# Nanobody variants against a DUF5675 domain protein

The starting design was a 113-residue nanobody (VHH) that sat against several strands and neighbouring loops of a DUF5675 domain-containing protein from a Prevotellaceae bacterium. All structures and changes in binding were computed, and none was measured in the lab.

Target sequence: MSTLIRLRRTAHLPGGTEGVLFFPAESGQSPMATLEPPASGAHPAIPAGEYPLRLDVVSPRFARSPRRWSAAWGARLPRLMQVPGREGILIHPGNRPADSSGCVLVGRAAGVLRLADSVDTFHRLMHVLHRLPPPLRLRVED

Starting nanobody: DVQLVESGGGLVQPGGSLRLSCAASESISDSYAMAWYRQGPGEQRELVAVIASGDDQAYADSVKGRFTISRDNAKNMVYLLMSNLRPEDTAVYYCNRLFGDPWGQGTQVTVSS

Computed backbone of the complex, before any changes:
Amino acid sequence: MSTLIRLRRTAHLPGGTEGVLFFPAESGQSPMATLEPPASGAHPAIPAGEYPLRLDVVSPRFARSPRRWSAAWGARLPRLMQVPGREGILIHPGNRPADSSGCVLVGRAAGVLRLADSVDTFHRLMHVLHRLPPPLRLRVED
Amino acid sequence: DVQLVESGGGLVQPGGSLRLSCAASESISDSYAMAWYRQGPGEQRELVAVIASGDDQAYADSVKGRFTISRDNAKNMVYLLMSNLRPEDTAVYYCNRLFGDPWGQGTQVTVSS
């Protein structure tokens, strides 16, 4: 049995993709806002679909160039697995779609294609993901 | 830009109920998530409830089981049914698209005996 987290995309805009991350009702966790790149371009938003979500994989990018927030988790960031043609798709902090090369940014919605408090939101995300029963899956819905 | 007007606030005793309404100036696609926020004195605006298409709903822990978000897309309306109100629920309540900007004036809810 797997635990399903849902990413519901709420707007597809030329500058990026807005969305909401929903957690299982029993988690007690409020939804979080998300940003992804636009649906097309050099590093587009990933295809809609359902992907394994791993918490135990070290991100080489953040291991080599640590941030305080990534180091707090040993650079083990939520990683979407089996994304067609894409590697290293993470959920991590960021403020604008341009901060993403395909990754899902998480935060508090603060305007059109804008997030705030993304580091605090990310830490809350990590705590909820670590208490949910594995295996975890992320469903990305258009 | 969609204009949003909140109403239905007021003074209510602890344990009481209120229904907030949010009127949108134009049709809102049900693929957009709508949300209620609140802001107490000296506090940041906090997310209280979210509704996405297909009645996907989620709530802040502080209001879960007491508040219900709903919407009527035919009428361009979003609602927040608040029950078993507590003094801690005192705030200005705002409705918006989840990533919306700008904000309306909000509607004041005061829970006091």

Numbering runs sequentially along each chain, with no antibody scheme. In the binder's CDR1, Tyr32 and Ala33 rested on target Ala11 and Thr10. In CDR2, Val50 and Ala58 met target Phe22, Ser53 hydrogen-bonded to target Arg8, and Asp56 formed a salt bridge with target Arg6. In CDR3, Arg97 paired with target Glu18, Leu98 touched target Val20, and Phe99 lay in a largely hydrophobic patch around target Leu35.

Each variant was built on, and compared with, the best design so far, called the incumbent.

## 1. Asp101Glu

Asp101Glu left computed binding about level. In CDR3, the aspartate had only grazed target Gly111, and the longer glutamate settled against it. The charge was the same, and the extra contact apparently added little. The starting design remained the incumbent.

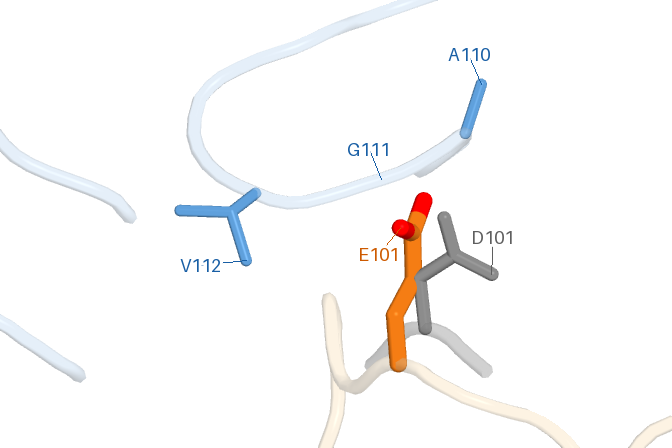
Asp101Glu beside target Ala110, Gly111 and Val112, with the old side chain gray, the new one orange and target residues blue. The close-ups each come from a single predicted structure, whose polar contacts are dashed; the discussion ignores those that don't recur across predictions.

## 2. Ser31Lys+Leu98Tyr

With Ser31Lys+Leu98Tyr, computed binding went up. Lys31 in CDR1 only brushed target Thr10, as the serine had. Tyr98 kept the leucine's contact with target Val20, reached target Ala33 and Ala109, and hydrogen-bonded to that Ala33's backbone. Binder Asp56 also gained a salt bridge with target Arg8.

A broad ring with a polar tip plausibly suited this patch of small hydrophobic side chains and accessible backbone, though neither swap was tested alone. Both were carried forward.

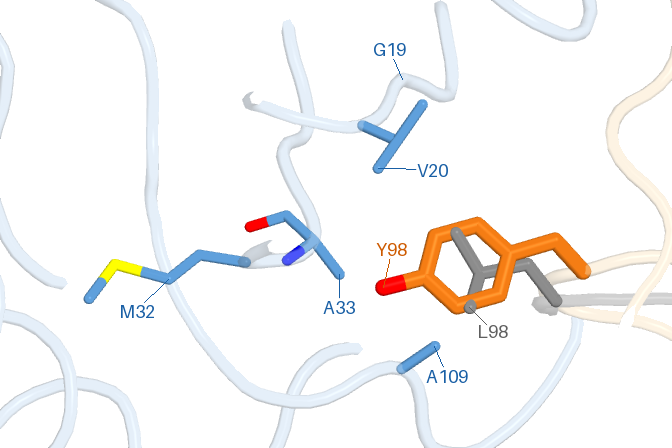
Leu98Tyr with target Gly19, Val20, Met32, Ala33 and Ala109.

## 3. Tyr32Ile+Ala33Thr

The Tyr32Ile+Ala33Thr variant was predicted to bind far worse. Ile32 gave up the tyrosine's contact with target Ala11 and hardly reached Thr10, while binder Thr33 lay against target Thr10 as the alanine had. Two adjacent branched side chains may have fitted CDR1 poorly, but their effects could not be separated. Neither was kept.

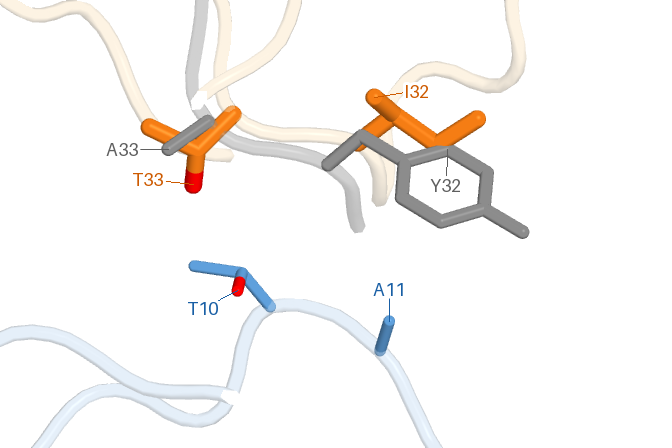
Tyr32Ile+Ala33Thr beside target Thr10 and Ala11.

## 4. Ser53Phe

Ser53Phe brought computed binding down. This CDR2 residue kept its backbone hydrogen bond to target Arg8 but lost the one from its side chain. Binder Tyr59 also lost a backbone hydrogen bond to target Ser30. The large nonpolar ring found no new packing and may have been awkward in this polar spot, so the serine stayed.

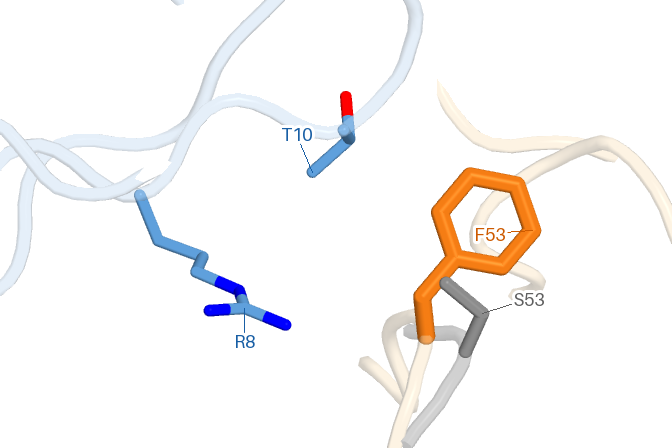
Ser53Phe near target Arg8 and Thr10, with the old binder laid onto the new pose.

## 5. Tyr32His

Computed binding fell with Tyr32His. The smaller, more polar ring no longer rested on target Ala11 and made only glancing contact with Thr10. Whether that shift caused the decline was unclear. The incumbent was unchanged.

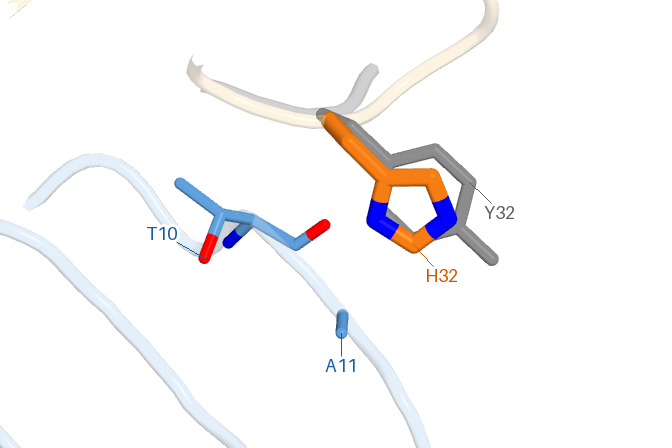
Tyr32His beside target Thr10 and Ala11.

## 6. Ala58Met

Ala58Met was predicted to bind much worse. Methionine touched the same target residues as alanine, Phe22 and Pro31, but its CDR2 neighbours lost their hold: Val50 on target Pro31, Ala52 on Phe22, and Tyr59 on Ser30. The long side chain probably propped the two surfaces apart, despite matching their hydrophobic character. It was dropped.

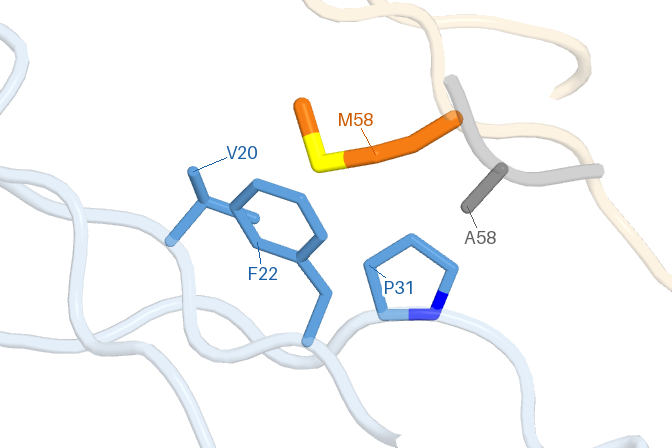
Ala58Met with target Val20, Phe22 and Pro31.

## 7. Tyr32Thr

Tyr32Thr raised computed binding. Like isoleucine and histidine before it, threonine left target Ala11 and only skimmed Thr10. Binder Val50 and Tyr59 also lost their contacts with target Pro31 and Ser30.

The contacts did not explain the gain, though they showed that touching Ala11 was dispensable. A small polar residue may simply have suited the loop. This variant became the incumbent.

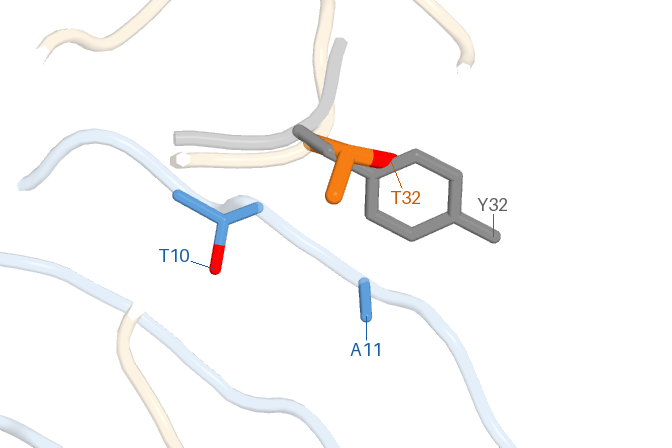
Tyr32Thr beside target Thr10 and Ala11.

## 8. Ala33Pro

After Ala33Pro, computed binding went down sharply. The proline kept the contact with target Thr10 and added Val20, while binder Tyr98 lost target Ala109. Its ring may have crowded the site or constrained the end of CDR1. The alanine was retained.

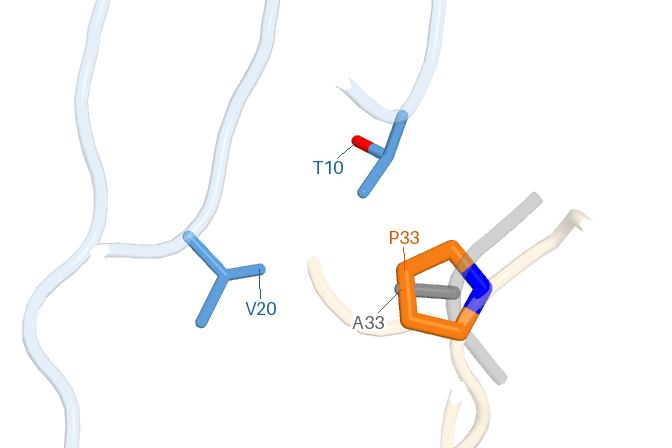
Binder Ala33Pro with target Thr10 and Val20.

## 9. Ala52Val+Ala58Gly

The CDR2 pair Ala52Val+Ala58Gly was predicted to bind far better. Ala52 had touched only target Phe22, whereas valine also reached Arg8 and Thr10. Gly58 kept just a light touch on target Phe22 and Pro31. Three hydrogen bonds appeared: binder Tyr59's backbone to target Ser30, framework Lys64 to the target Gly28 backbone, and Phe99 to target Val112 through both backbones. Binder Ser53 lost its bond to target Arg8.

Adding bulk at one position and removing it at the other may have let CDR2 seat more snugly. Both swaps joined the incumbent, with their separate shares unknown.

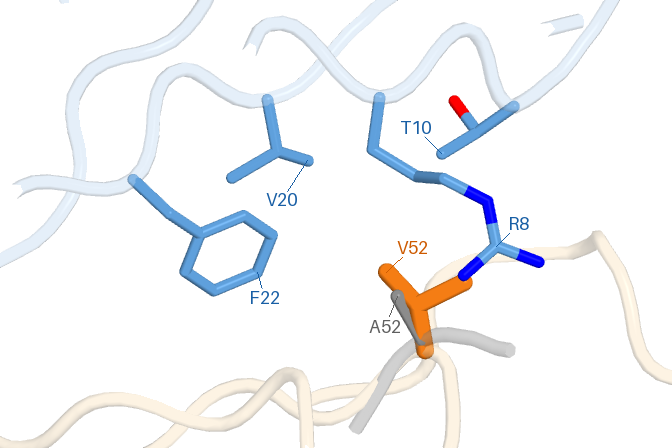
Ala52Val with target Arg8, Thr10, Val20 and Phe22.

## 10. Val52Tyr+Tyr59Pro

Val52Tyr+Tyr59Pro caused a large drop in computed binding. Tyr52 still met target Arg8 and Thr10 but lost Phe22. Pro59 made no backbone hydrogen bond to target Ser30 and only grazed it and Pro31. The ring at 52 may have been too large, or the rigid proline, which lacks an amide hydrogen, may have disrupted the backbone. Both were discarded.

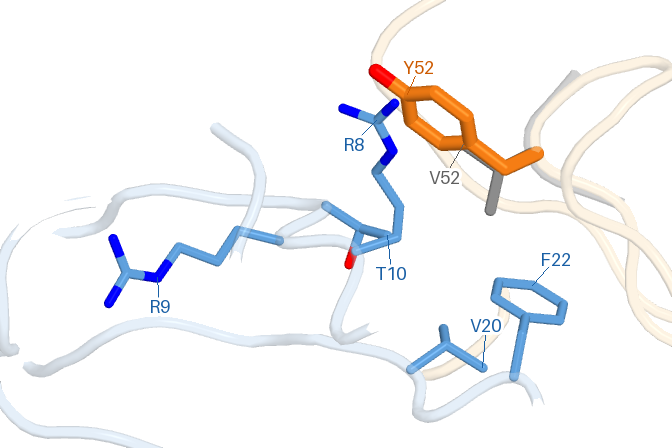
Val52Tyr with target Arg8, Arg9, Thr10, Val20 and Phe22.

## 11. Ala33Val+Val52Ala

Computed binding was far lower for Ala33Val+Val52Ala. Binder Val33 touched only target Thr10, as alanine had, while Ala52 lost Thr10 and Phe22 and scarcely reached Arg8. Binder Tyr98 and Phe99 lost target Ala109 and Gly111, respectively. Crowding at 33, a gap at 52, or both could have been responsible. The incumbent stood.

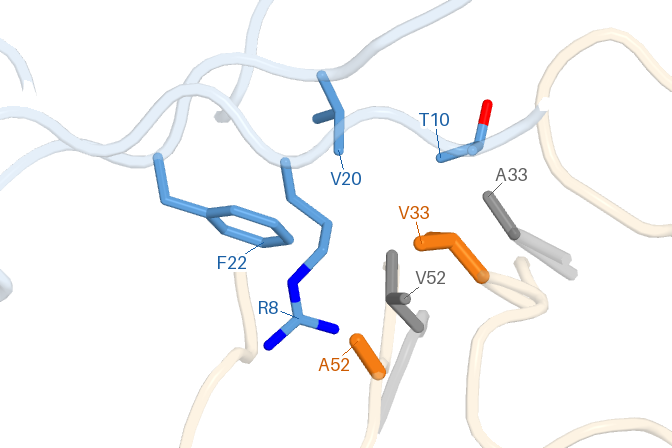
Ala33Val+Val52Ala with target Arg8, Thr10, Val20 and Phe22.

## 12. Phe99His

The design carrying Phe99His was predicted to bind worse. Histidine kept target Glu18, Ala109 and the backbone bond to Val112, and added a hydrogen bond to the Gly19 backbone. However, it lost target Ala33, Leu35, Gly111 and Leu115. The new polar bond apparently could not replace burying a nonpolar ring against the leucines, and Phe99 stayed.

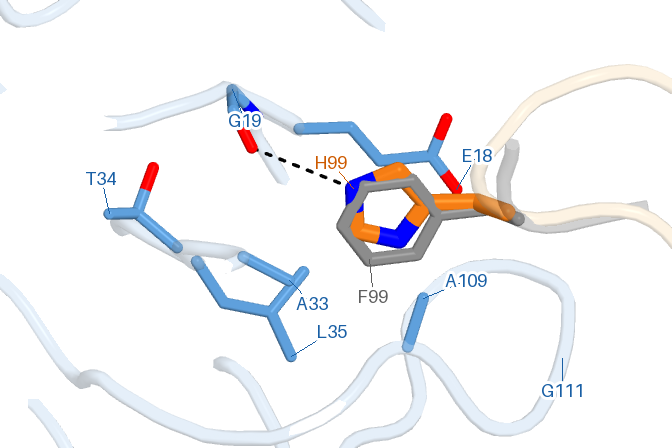
Phe99His among target Glu18, Gly19, Ala33, Thr34, Leu35, Ala109 and Gly111.

## 13. Gly58Val

Gly58Val sent computed binding steeply down. Valine made fuller contact with target Phe22 and Pro31, but binder Tyr59 and Lys64 lost their hydrogen bonds to target Ser30 and Gly28. As with methionine, the side chain seemed to act as a wedge. Glycine was kept.

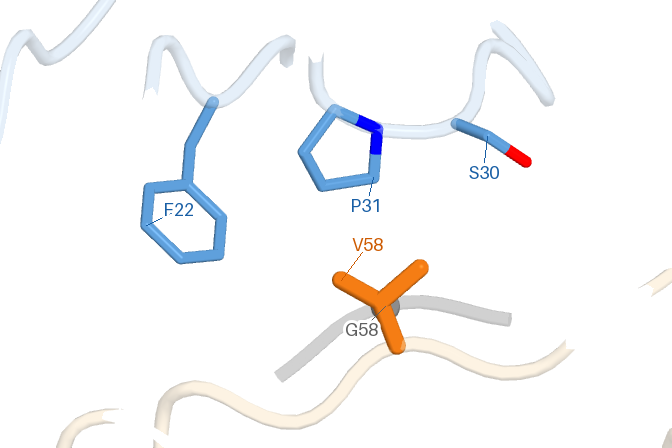
Gly58Val with target Phe22, Ser30 and Pro31.

## 14. Ser53Ala+Gly58Ala

Ser53Ala+Gly58Ala was predicted to bind much worse. Residue 53 hardly touched target Arg8 before or after, while Ala58 pressed on target Pro31. Binder Phe99's backbone bond moved from target Val112 to Gly111, suggesting a shifted pose. The result fitted a shortage of room at 58, although losing the serine hydroxyl could also have mattered. Neither swap was adopted.

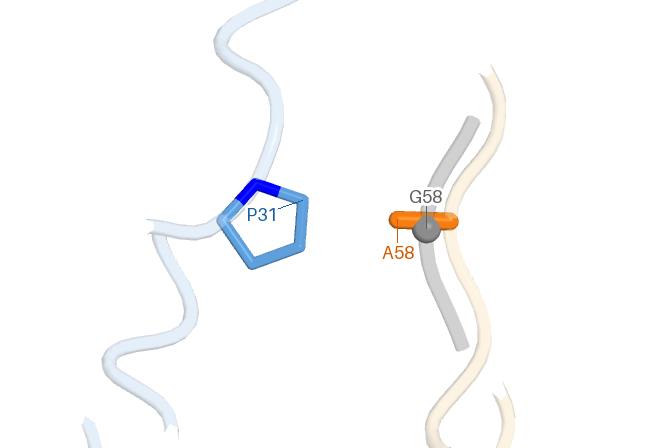
Gly58Ala beside target Pro31.

## 15. Ala33Ser

With Ala33Ser, computed binding fell a long way. Serine lay on target Thr10 just as alanine had. Binder Tyr59 lost its bond to target Ser30, while Ser53 and Tyr98 regained bonds to target Arg8 and Ala33. These changes did not clearly explain the fall, though a hydroxyl may have been costly in a close nonpolar contact. The swap was not kept.

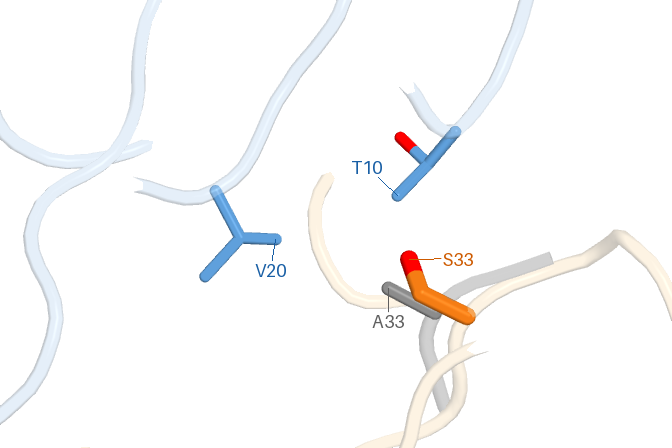
Binder Ala33Ser with target Thr10 and Val20.

## The final design and what the target wants

The best design was variant 9, carrying Ser31Lys+Tyr32Thr+Ala52Val+Ala58Gly+Leu98Tyr. It had a confidently modelled interface and was predicted to bind far better than the start.

Final nanobody: DVQLVESGGGLVQPGGSLRLSCAASESISDKTAMAWYRQGPGEQRELVAVIVSGDDQGYADSVKGRFTISRDNAKNMVYLLMSNLRPEDTAVYYCNRYFGDPWGQGTQVTVSS

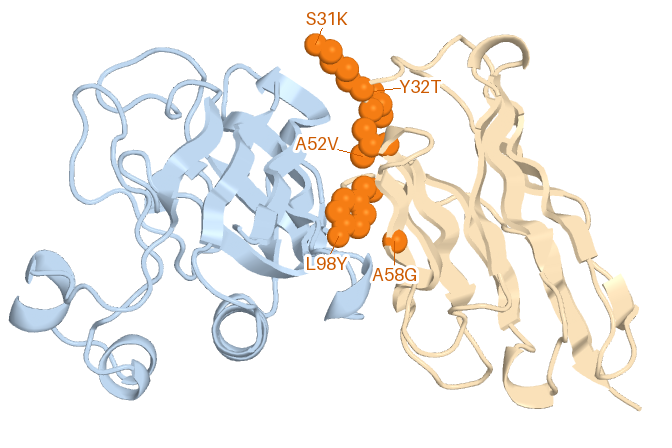
The final complex, with the target pale blue, the binder pale orange and side chains that differ from the start as orange spheres.

In CDR3, the predictions favored two aromatics: Tyr98 across target Val20, Ala33 and Ala109, and nonpolar Phe99 against target Leu35 and Leu115, with its backbone bonded to Val112.

In CDR2, they favored a medium hydrophobic residue at 52, spanning target Arg8, Thr10 and Phe22, together with glycine at 58. Serine remained the best option tried at 53. Asp56, never varied, supplied negative charge for target Arg6 and Arg8.

In CDR1, threonine was preferred at 32 for unclear reasons, and alanine at 33, where every variant with a replacement was predicted to bind far worse.

The predictions argued against anything larger than alanine at binder position 33, bulk at 53 or 58, and a polar ring at 99. Extra contacts and hydrogen bonds often accompanied lower computed binding, so a close overall fit appeared to matter more than any one added interaction.